Mutating a minibinder against the kinase RsbW

The target is the serine/threonine-protein kinase RsbW from the Rhizobium/Agrobacterium group.

Target sequence: MRGDAAATVSVANDLEELERVNAMLSEFADQSGVSDGVRTAFLLVTEELLANTIRYGYDGGVQDTIEVTAEVKDGRPQLTLADGAKFYDITQPPRQPDEDVSLEDMEIGGLGLFLVHEYAEAISQTVEGGRNVTRITLKDLAE

Starting binder sequence: MKKEKIVKILLHTLFKLYYNFKRFIRFLRKIFGNSKEIDKFDNFMERLFTYIFIKLIKLRKKFRR

Backbone model:
């Protein structure tokens, strides 16, 4: 459990590919021995970021291969996404929905990025070789 | 604080439920196609999750002392 670990999968920009990514992340979590909190961080953050990238990051008909890497380095769990999508800055925390809004008036559509920021110890985004590279150091919210 | 630990456990459980809800909706759309009925269910559940998340996060902040 003390060594670094990493796993990578490459998937098409297609929502059907999300379950392949989920399988890789689950296997990585099992093999690396990360806590259930860190496992949930990998799965939920990837779900939100990857789904958003696939839904909104490509003009129609554009095909791409997205690389998803999970790793533990120096005890720190890190998620990396590399894609050719249109750049979208996720480093700004979203506004938190108004805490006093009733269920009937609650707006939809901000929860995913909000949850990404809840799990993020650190977020960096760069452009490397013409591709977006998003790196997120994850935290264990159950601790 | 014992209450802070309970809220953290509830939040963790809710995160896992939300993750699996997202997968369930994708499965429903795969099997039945996109439909207004699935959209209505998805939107209702998203609103419910958002409401519950906000309330629990507020409680977590309150008990962090």
């Amino acid at each position: 459990m003390r060594g670094d670990a990493a796993a990578t999968v490459s998937v098409a920009n297609d929502l059907e590919e999300l379950e392949r990514v989920n399988a890789m992340l689950s296997e990585f979590a099992d093999q690396s021995g990360v806590s259930d909190g860190v496992r949930t961080a990998f799965l939920l953050v990837t779900e939100e970021l990857l789904a958003n990238t696939i839904r909104y990051g490509y003009d129609g008909g554009v095909q791409d291969t997205i690389e998803v890497t999970a790793e533990v380095k120096d005890g720190r769990p890190q998620l990396t996404l590399a894609d050719g999508a249109k750049f979208y800055d996720i480093t700004q925390p979203p506004r938190q929905p108004d805490e006093d809004v009733s269920l009937e008036d609650m707006e939809i559509g901000g929860l995913g990025l909000f949850l990404v920021h809840e799990y993020a110890e650190a977020i960096s985004q760069t452009v490397e070789g013409g591709r977006n590279v998003t790196r997120i150091t994850l935290k264990d919210l159950a601790e | 604080m014992k209450k802070e630990k309970i809220v953290k456990i509830l939040l963790h459980t809710l995160f896992k439920l939300y993750y699996n809800f997202k997968r369930f909706i994708r499965f429903l759309r795969k099997i039945f196609g996109n439909s207004k009925e699935i959209d209505k269910f998805d939107n209702f559940m998203e609103r419910l999750f958002t409401y519950i998340f906000i309330k629990l996060i507020k409680l977590r902040k309150k008990f962090r002392r």

Every structure and every effect on binding described here is computed rather than measured.

Design 1. What happens on mutating the binder's arginine 23 to serine? In the starting design, this arginine on the first helix forms a salt bridge with the target's Glu19. Prediction: the mutation is expected to reduce affinity greatly. Ser23 only grazes the target's Glu47, and the binder's Lys22 loses its contact with that residue. Serine is probably too short to reach Glu19, and it has no charge to attract it. The starting design remains the running best.

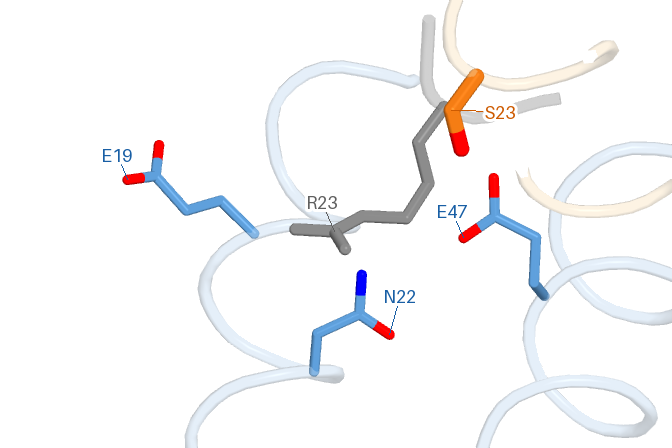
Binder arginine 23 to serine, with the old side chain in gray, the new one in orange, and the target's Glu19, Asn22 and Glu47 in blue. These views use one predicted model apiece and draw its polar contacts as dashes; only those that persist from model to model count as bonds in the text.

Design 2. How does the binder fare with histidine 12 to lysine? His12, on the first helix, hydrogen-bonds to the target's Asp36 and rests against its Thr40 and Ala142. Prediction: this design is less likely to bind, by the model. Lys12 touches only Asp36, without the hydrogen bond. Lysine looks like a natural partner for aspartate, but no salt bridge appears, which suggests that the fit of the histidine ring matters more here than a positive charge.

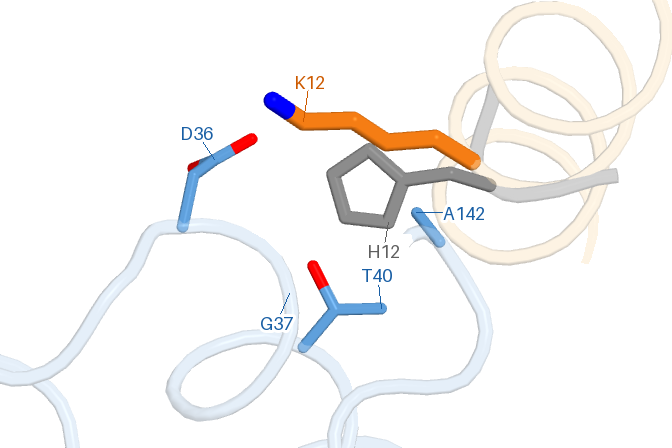
Binder histidine 12 to lysine, beside the target's Asp36, Thr40 and Ala142.

Design 3. What about arginine 23 to alanine, which puts a methyl group where the binder pairs with the target's Glu19? Prediction: computed binding is much weaker. Ala23 makes no lasting contact with the target, and the binder's Arg26 loses its own salt bridge to Glu19. As with serine, the likely problem is the loss of a long, positive side chain facing an acidic patch.

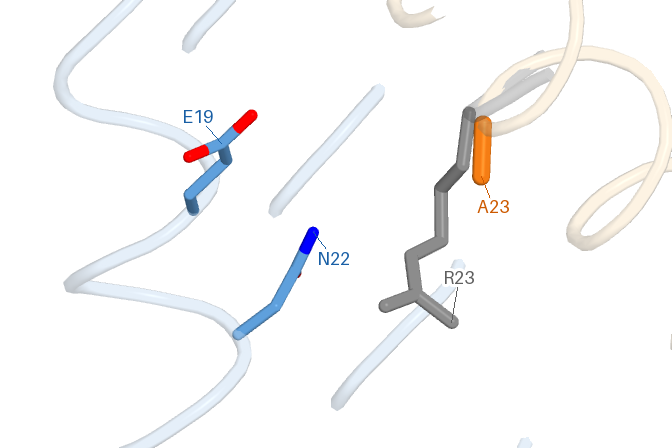
Binder arginine 23 to alanine, near the target's Glu19 and Asn22.

Design 4. On the binder's second helix, what does arginine 47 to valine do? Arg47 lies along Leu103, Met106 and Ile108 in a target loop and hydrogen-bonds to the backbone of Met106. Prediction: the mutation is expected to reduce affinity. Val47 keeps only the contact with Ile108. Although these target residues are hydrophobic, valine seems too short to cover them, and its side chain cannot donate a hydrogen bond.

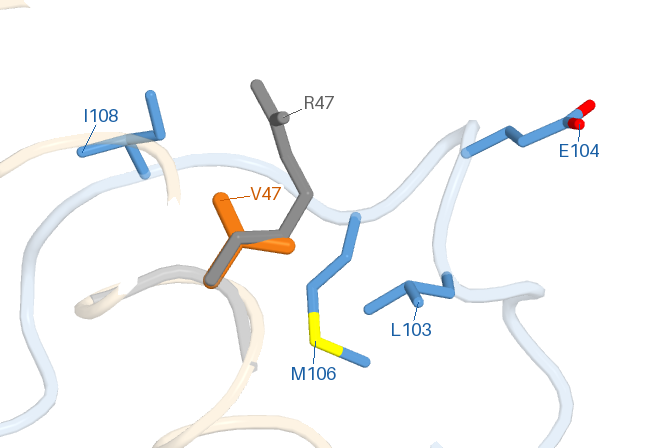
Binder arginine 47 to valine, with the target's Leu103, Met106 and Ile108.

Design 5. What follows from combining arginine 23 to proline with lysine 30 to methionine? These residues of the binder's first helix form salt bridges with the target's Glu19 and Glu16, respectively. Prediction: the pair is predicted to be very harmful. The binder cannot be placed reliably on the target, so there are no new contacts to interpret. Both mutations remove positive charge, and proline may also disrupt the helix, but their effects cannot be separated.

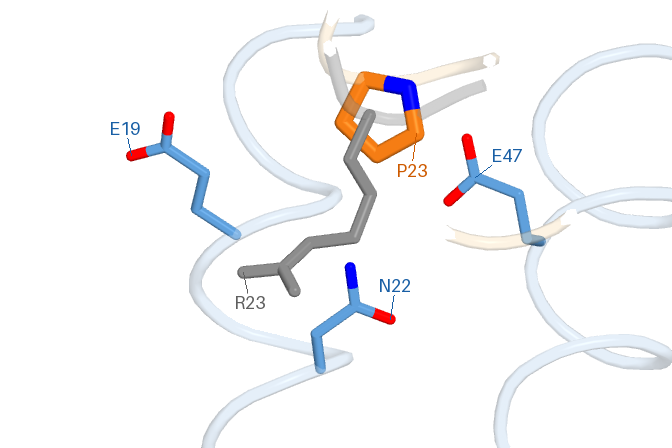
Binder arginine 23 to proline, with the target's Glu19, Asn22 and Glu47.

Design 6. How does the binder respond to lysine 16 to asparagine plus arginine 60 to leucine? Lys16, on the first helix, forms a salt bridge with the target's Asp36 and touches its Thr40, while Arg60, on the second, pairs with the target's Glu118. Prediction: by the model, the design is far less likely to bind. Asn16 has no stable partner, Leu60 just brushes the target's Leu141, and the binder's His12 loses its hydrogen bond to Asp36. Removing charge pairs from both helices plausibly explains the drop, though either mutation could dominate.

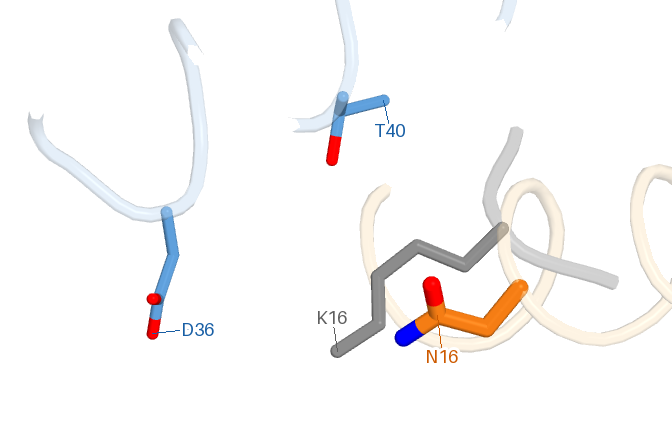
Binder lysine 16 to asparagine, near the target's Asp36 and Thr40.

Design 7. What is the effect of lysine 55 to arginine? From the binder's second helix, Lys55 hydrogen-bonds to the backbone of Glu99 in the target loop. Prediction: the mutation is expected to enhance affinity. Arg55 keeps that bond and adds one to the backbone of the target's Val101. Arginine's broad guanidinium group can donate hydrogen bonds in several directions, which probably lets it hold the loop more securely. This design becomes the running best, and Arg55 is carried forward.

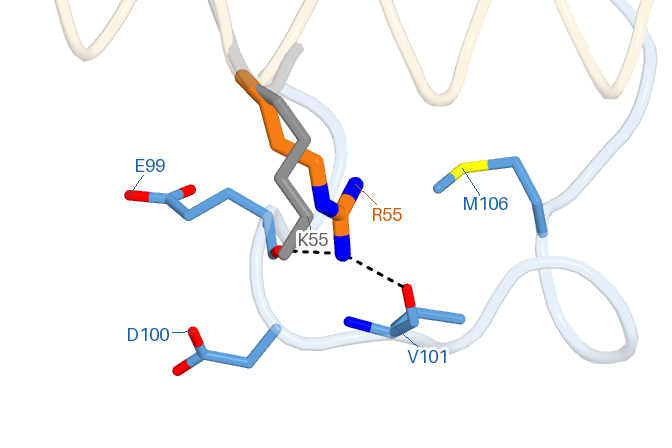
Binder lysine 55 to arginine, beside the target's Glu99, Asp100 and Val101.

Design 8. What comes of threonine 50 to serine, at a spot where the binder's second helix touches the target's Met106? Prediction: the mutation is predicted to be harmless, leaving binding about the same. Ser50 still touches Met106, so threonine's extra methyl group appears to contribute little. With no clear gain, the running best keeps Thr50.

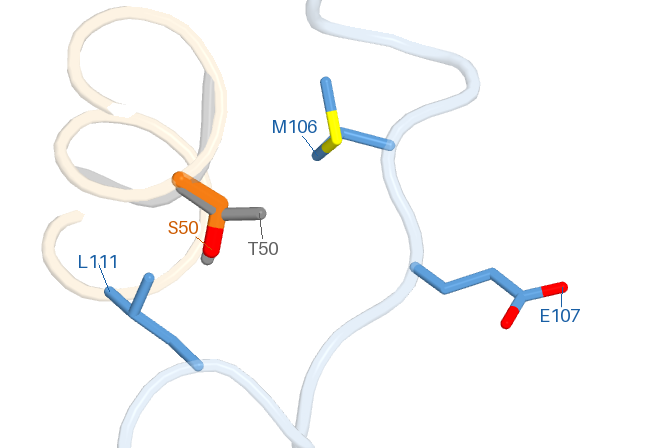
Binder threonine 50 to serine, with the target's Met106, Glu107 and Leu111.

Design 9. What if arginine 47 to lysine comes with phenylalanine 53 to isoleucine? On the binder's second helix, Arg47 contacts the target's Leu103, Met106 and Ile108, and Phe53 sits against its Leu111 and Leu115. Prediction: modelled binding is weaker than for the running best. Lys47 loses Leu103 and hydrogen-bonds to the backbone of the target's Glu104 in place of Met106. Ile53 reaches Leu111 but not Leu115. Thinner hydrophobic coverage is a likely cause, and both mutations take some away.

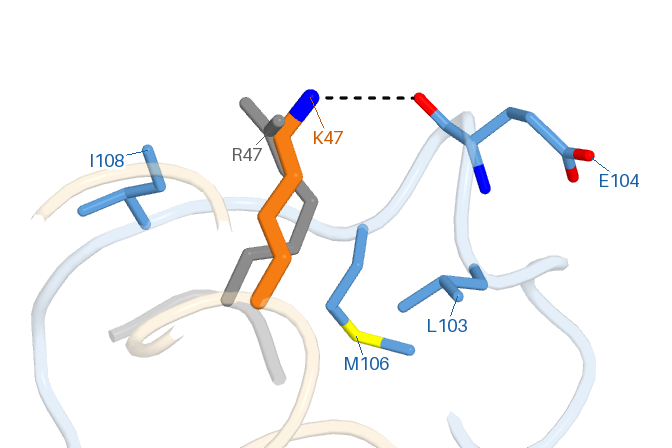
Binder arginine 47 to lysine, with the target's Leu103, Glu104, Met106 and Ile108.

Design 10. How do leucine 48 to asparagine and phenylalanine 53 to leucine fare together? In the running best, binder Leu48 touches the target's Leu103, and Phe53 meets its Leu111 and Leu115. Prediction: the combination is expected to reduce affinity. Asn48 hardly reaches Leu103, while Leu53 keeps Leu111 and trades Leu115 for the target's Phe114. The binder's His12 also shifts from target Asp36 to Tyr119. The altered packing may change how the whole binder sits, though neither mutation is tested alone.

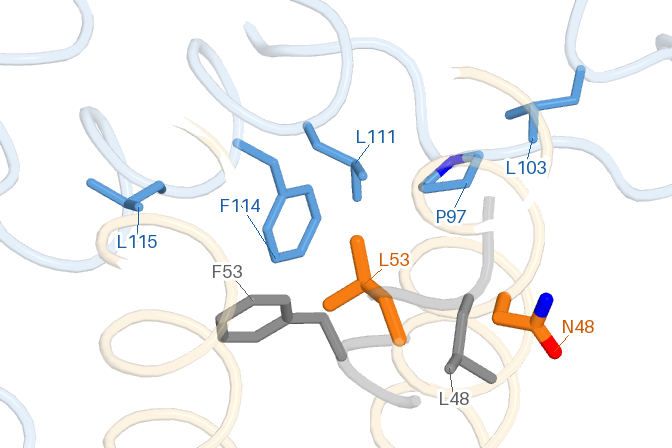
Binder phenylalanine 53 to leucine and leucine 48 to asparagine, with the target's Leu103, Leu111, Phe114 and Leu115.

Design 11. What results from tyrosine 19 to phenylalanine alongside phenylalanine 53 to isoleucine? Tyr19, on the binder's first helix, hydrogen-bonds to the target's Asn22 and nestles among its Leu43, Leu44 and Glu47. Phe53 covers the target's Leu111 and Leu115. Prediction: computed binding is far weaker. Phe19 retains only Leu44 and Ile53 only Leu111, while the binder's Phe15 and Tyr18 both lose touch with Leu44. The tyrosine hydroxyl may hold its ring in position, but the mutation at 53 could share the blame.

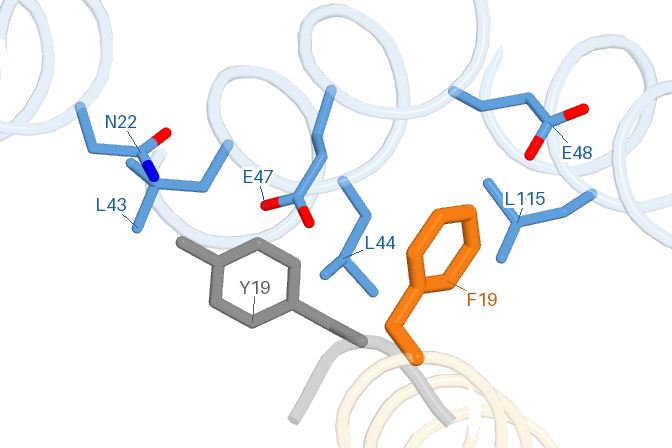
Binder tyrosine 19 to phenylalanine, among the target's Asn22, Leu43, Leu44 and Glu47.

Design 12. What does tyrosine 19 to leucine do by itself? It replaces the binder side chain that contacts the target's Asn22, Leu43, Leu44 and Glu47. Prediction: the mutation is predicted to be very harmful. Leu19 touches Leu43 and Glu47 but loses Asn22 and Leu44, and the salt bridge from binder Arg23 to target Glu19 disappears. This partly polar, partly hydrophobic site seems to favor a large ring tipped with a hydroxyl, which neither leucine nor phenylalanine supplies.

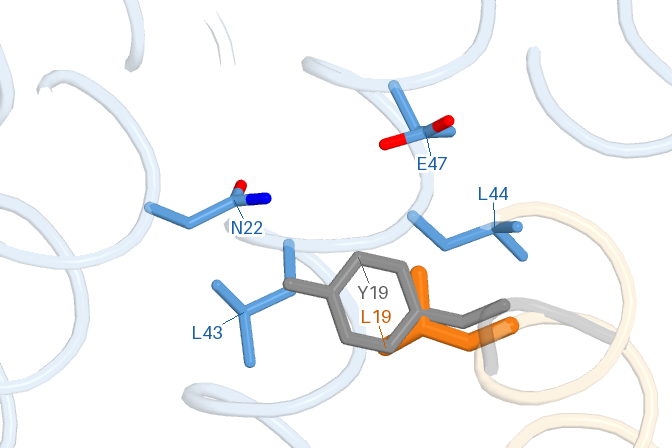
Binder tyrosine 19 to leucine, among the target's Asn22, Leu43, Leu44 and Glu47.

Design 13. What happens with arginine 26 to histidine and arginine 60 to asparagine? Arg26, on the binder's first helix, lies against the target's Leu15 and Leu18 and forms salt bridges with its Glu19 and Glu47. Arg60 pairs with the target's Glu118. Prediction: a large reduction in affinity is expected. His26 touches Leu15 and hydrogen-bonds to its backbone, Asn60 finds no consistent partner, and the salt bridges at both positions are gone. The binder's Arg23 picks up Glu47, but that apparently cannot offset the combined loss of charge and reach.

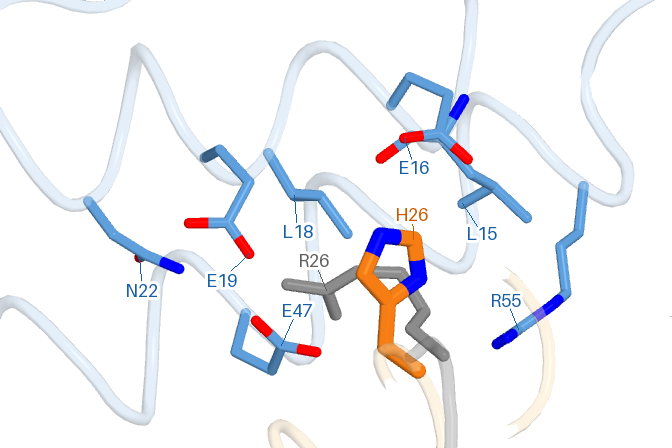
Binder arginine 26 to histidine, with the target's Leu15, Leu18, Glu19 and Glu47.

Design 14. What if arginine 47 to lysine comes with isoleucine 57 to phenylalanine? Binder Arg47 contacts the target's Leu103, Met106 and Ile108, while Ile57, farther along the second helix, touches its Phe114 and Glu118. Prediction: the pair is predicted to be helpful. Phe57 keeps isoleucine's contacts and adds the target's Leu115. Lys47 touches Met106 and Ile108 and bonds to the backbone of target Glu104, though it loses Leu103, as does binder Leu48. The larger ring may fill this hydrophobic surface better, but neither mutation is isolated. Both are carried forward with Arg55 in the new running best.

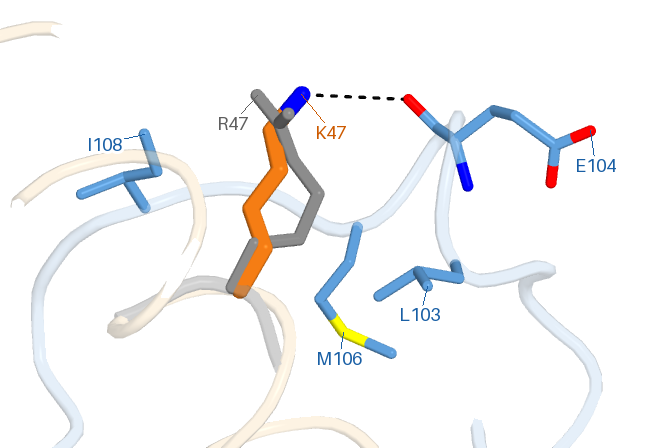
Binder arginine 47 to lysine, beside the target's Leu103, Glu104, Met106 and Ile108.

Design 15. How does histidine 12 to aspartate affect the binder? His12 still hydrogen-bonds to the target's Asp36 and touches its Thr40 and Ala142. Prediction: the design is less likely to bind than the running best, by the model. Asp12 places a negative charge close to Asp36, and the binder's Lys8 and Lys16 lose contact with the target's Glu143 and Thr40, respectively. Repulsion probably contributes, but since lysine also fares worse here, losing histidine's shape and hydrogen bond is the likely common cause.

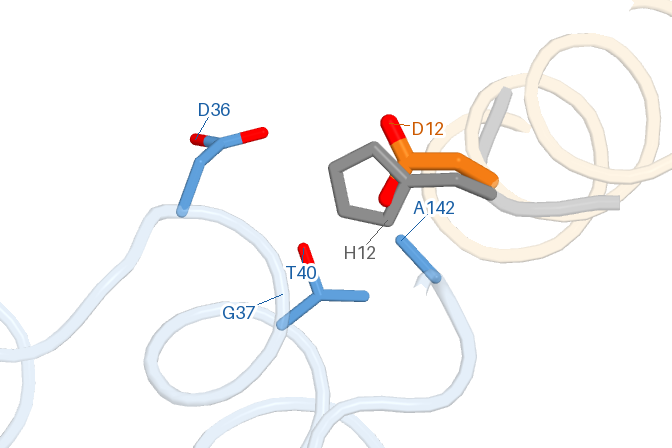
Binder histidine 12 to aspartate, beside the target's Asp36, Thr40 and Ala142.

Design 16. What do lysine 22 to arginine and leucine 48 to isoleucine do together? Binder Lys22 rests against the target's Glu47 and forms a salt bridge with its Glu48, while Leu48 now only skims the target's Leu103. Prediction: modelled binding is essentially unchanged. Arg22 keeps Glu47 but loses the salt bridge and comes near the target's own Arg55, another positive charge. Ile48 stays at the fringe of Leu103. These contacts do not explain why there is no penalty. Neither mutation is kept.

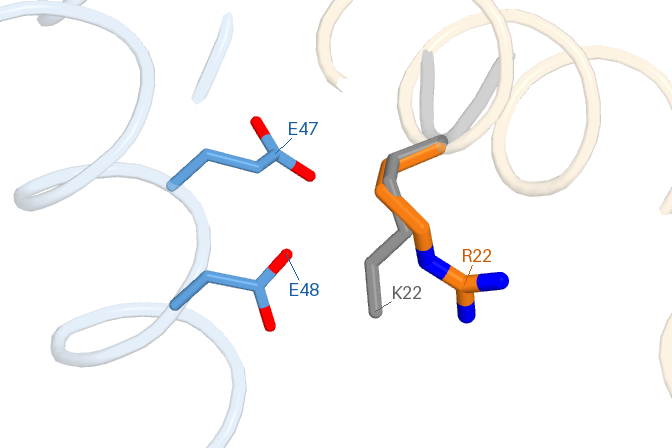
Binder lysine 22 to arginine, next to the target's Glu47 and Glu48.

The best design overall is design 14, which carries arginine 47 to lysine, lysine 55 to arginine and isoleucine 57 to phenylalanine. Its predicted binding is stronger than that of the starting design, and its interface is modelled with confidence.

Final binder sequence: MKKEKIVKILLHTLFKLYYNFKRFIRFLRKIFGNSKEIDKFDNFMEKLFTYIFIRLFKLRKKFRR

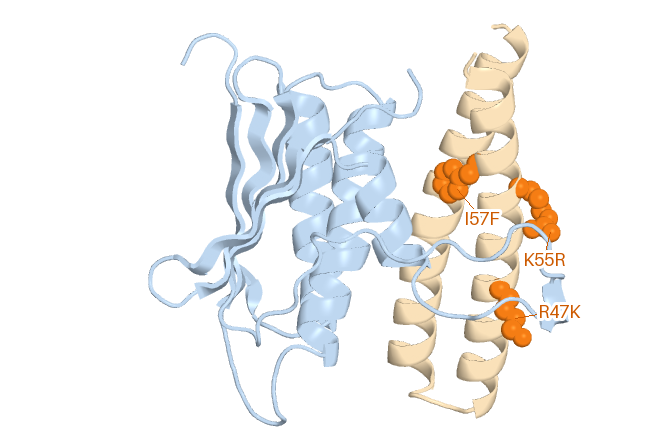
The whole final complex, with the target in pale blue, the binder in pale orange and the side chains that differ from the start as orange spheres.

So what does RsbW want from a binder? Along the binder's first helix, the predictions favor long, positive side chains facing the target's acidic residues. The clearest case is Arg23 opposite target Glu19. Lys16 and Arg26, along with Arg60 on the second helix, fit the same pattern, though the evidence comes from paired mutations. The predictions also favor polar rings at binder positions 12 and 19: histidine against the target's Asp36, and tyrosine spanning its Asn22, Leu43 and Leu44.

Along the binder's second helix, they favor long hydrogen-bond donors that reach the backbone of the target loop, with arginine at 55 and lysine or arginine at 47. The best design also sets phenylalanines at 53 and 57 against the target's Leu111, Phe114 and Leu115, although neither position is varied alone. Serine at binder position 50 is tolerated, as is arginine at 22 paired with isoleucine at 48. In the binder, the predictions argue against small residues or proline at 23, lysine or aspartate at 12, leucine at 19 and valine at 47, and more tentatively against giving up the ring at 53.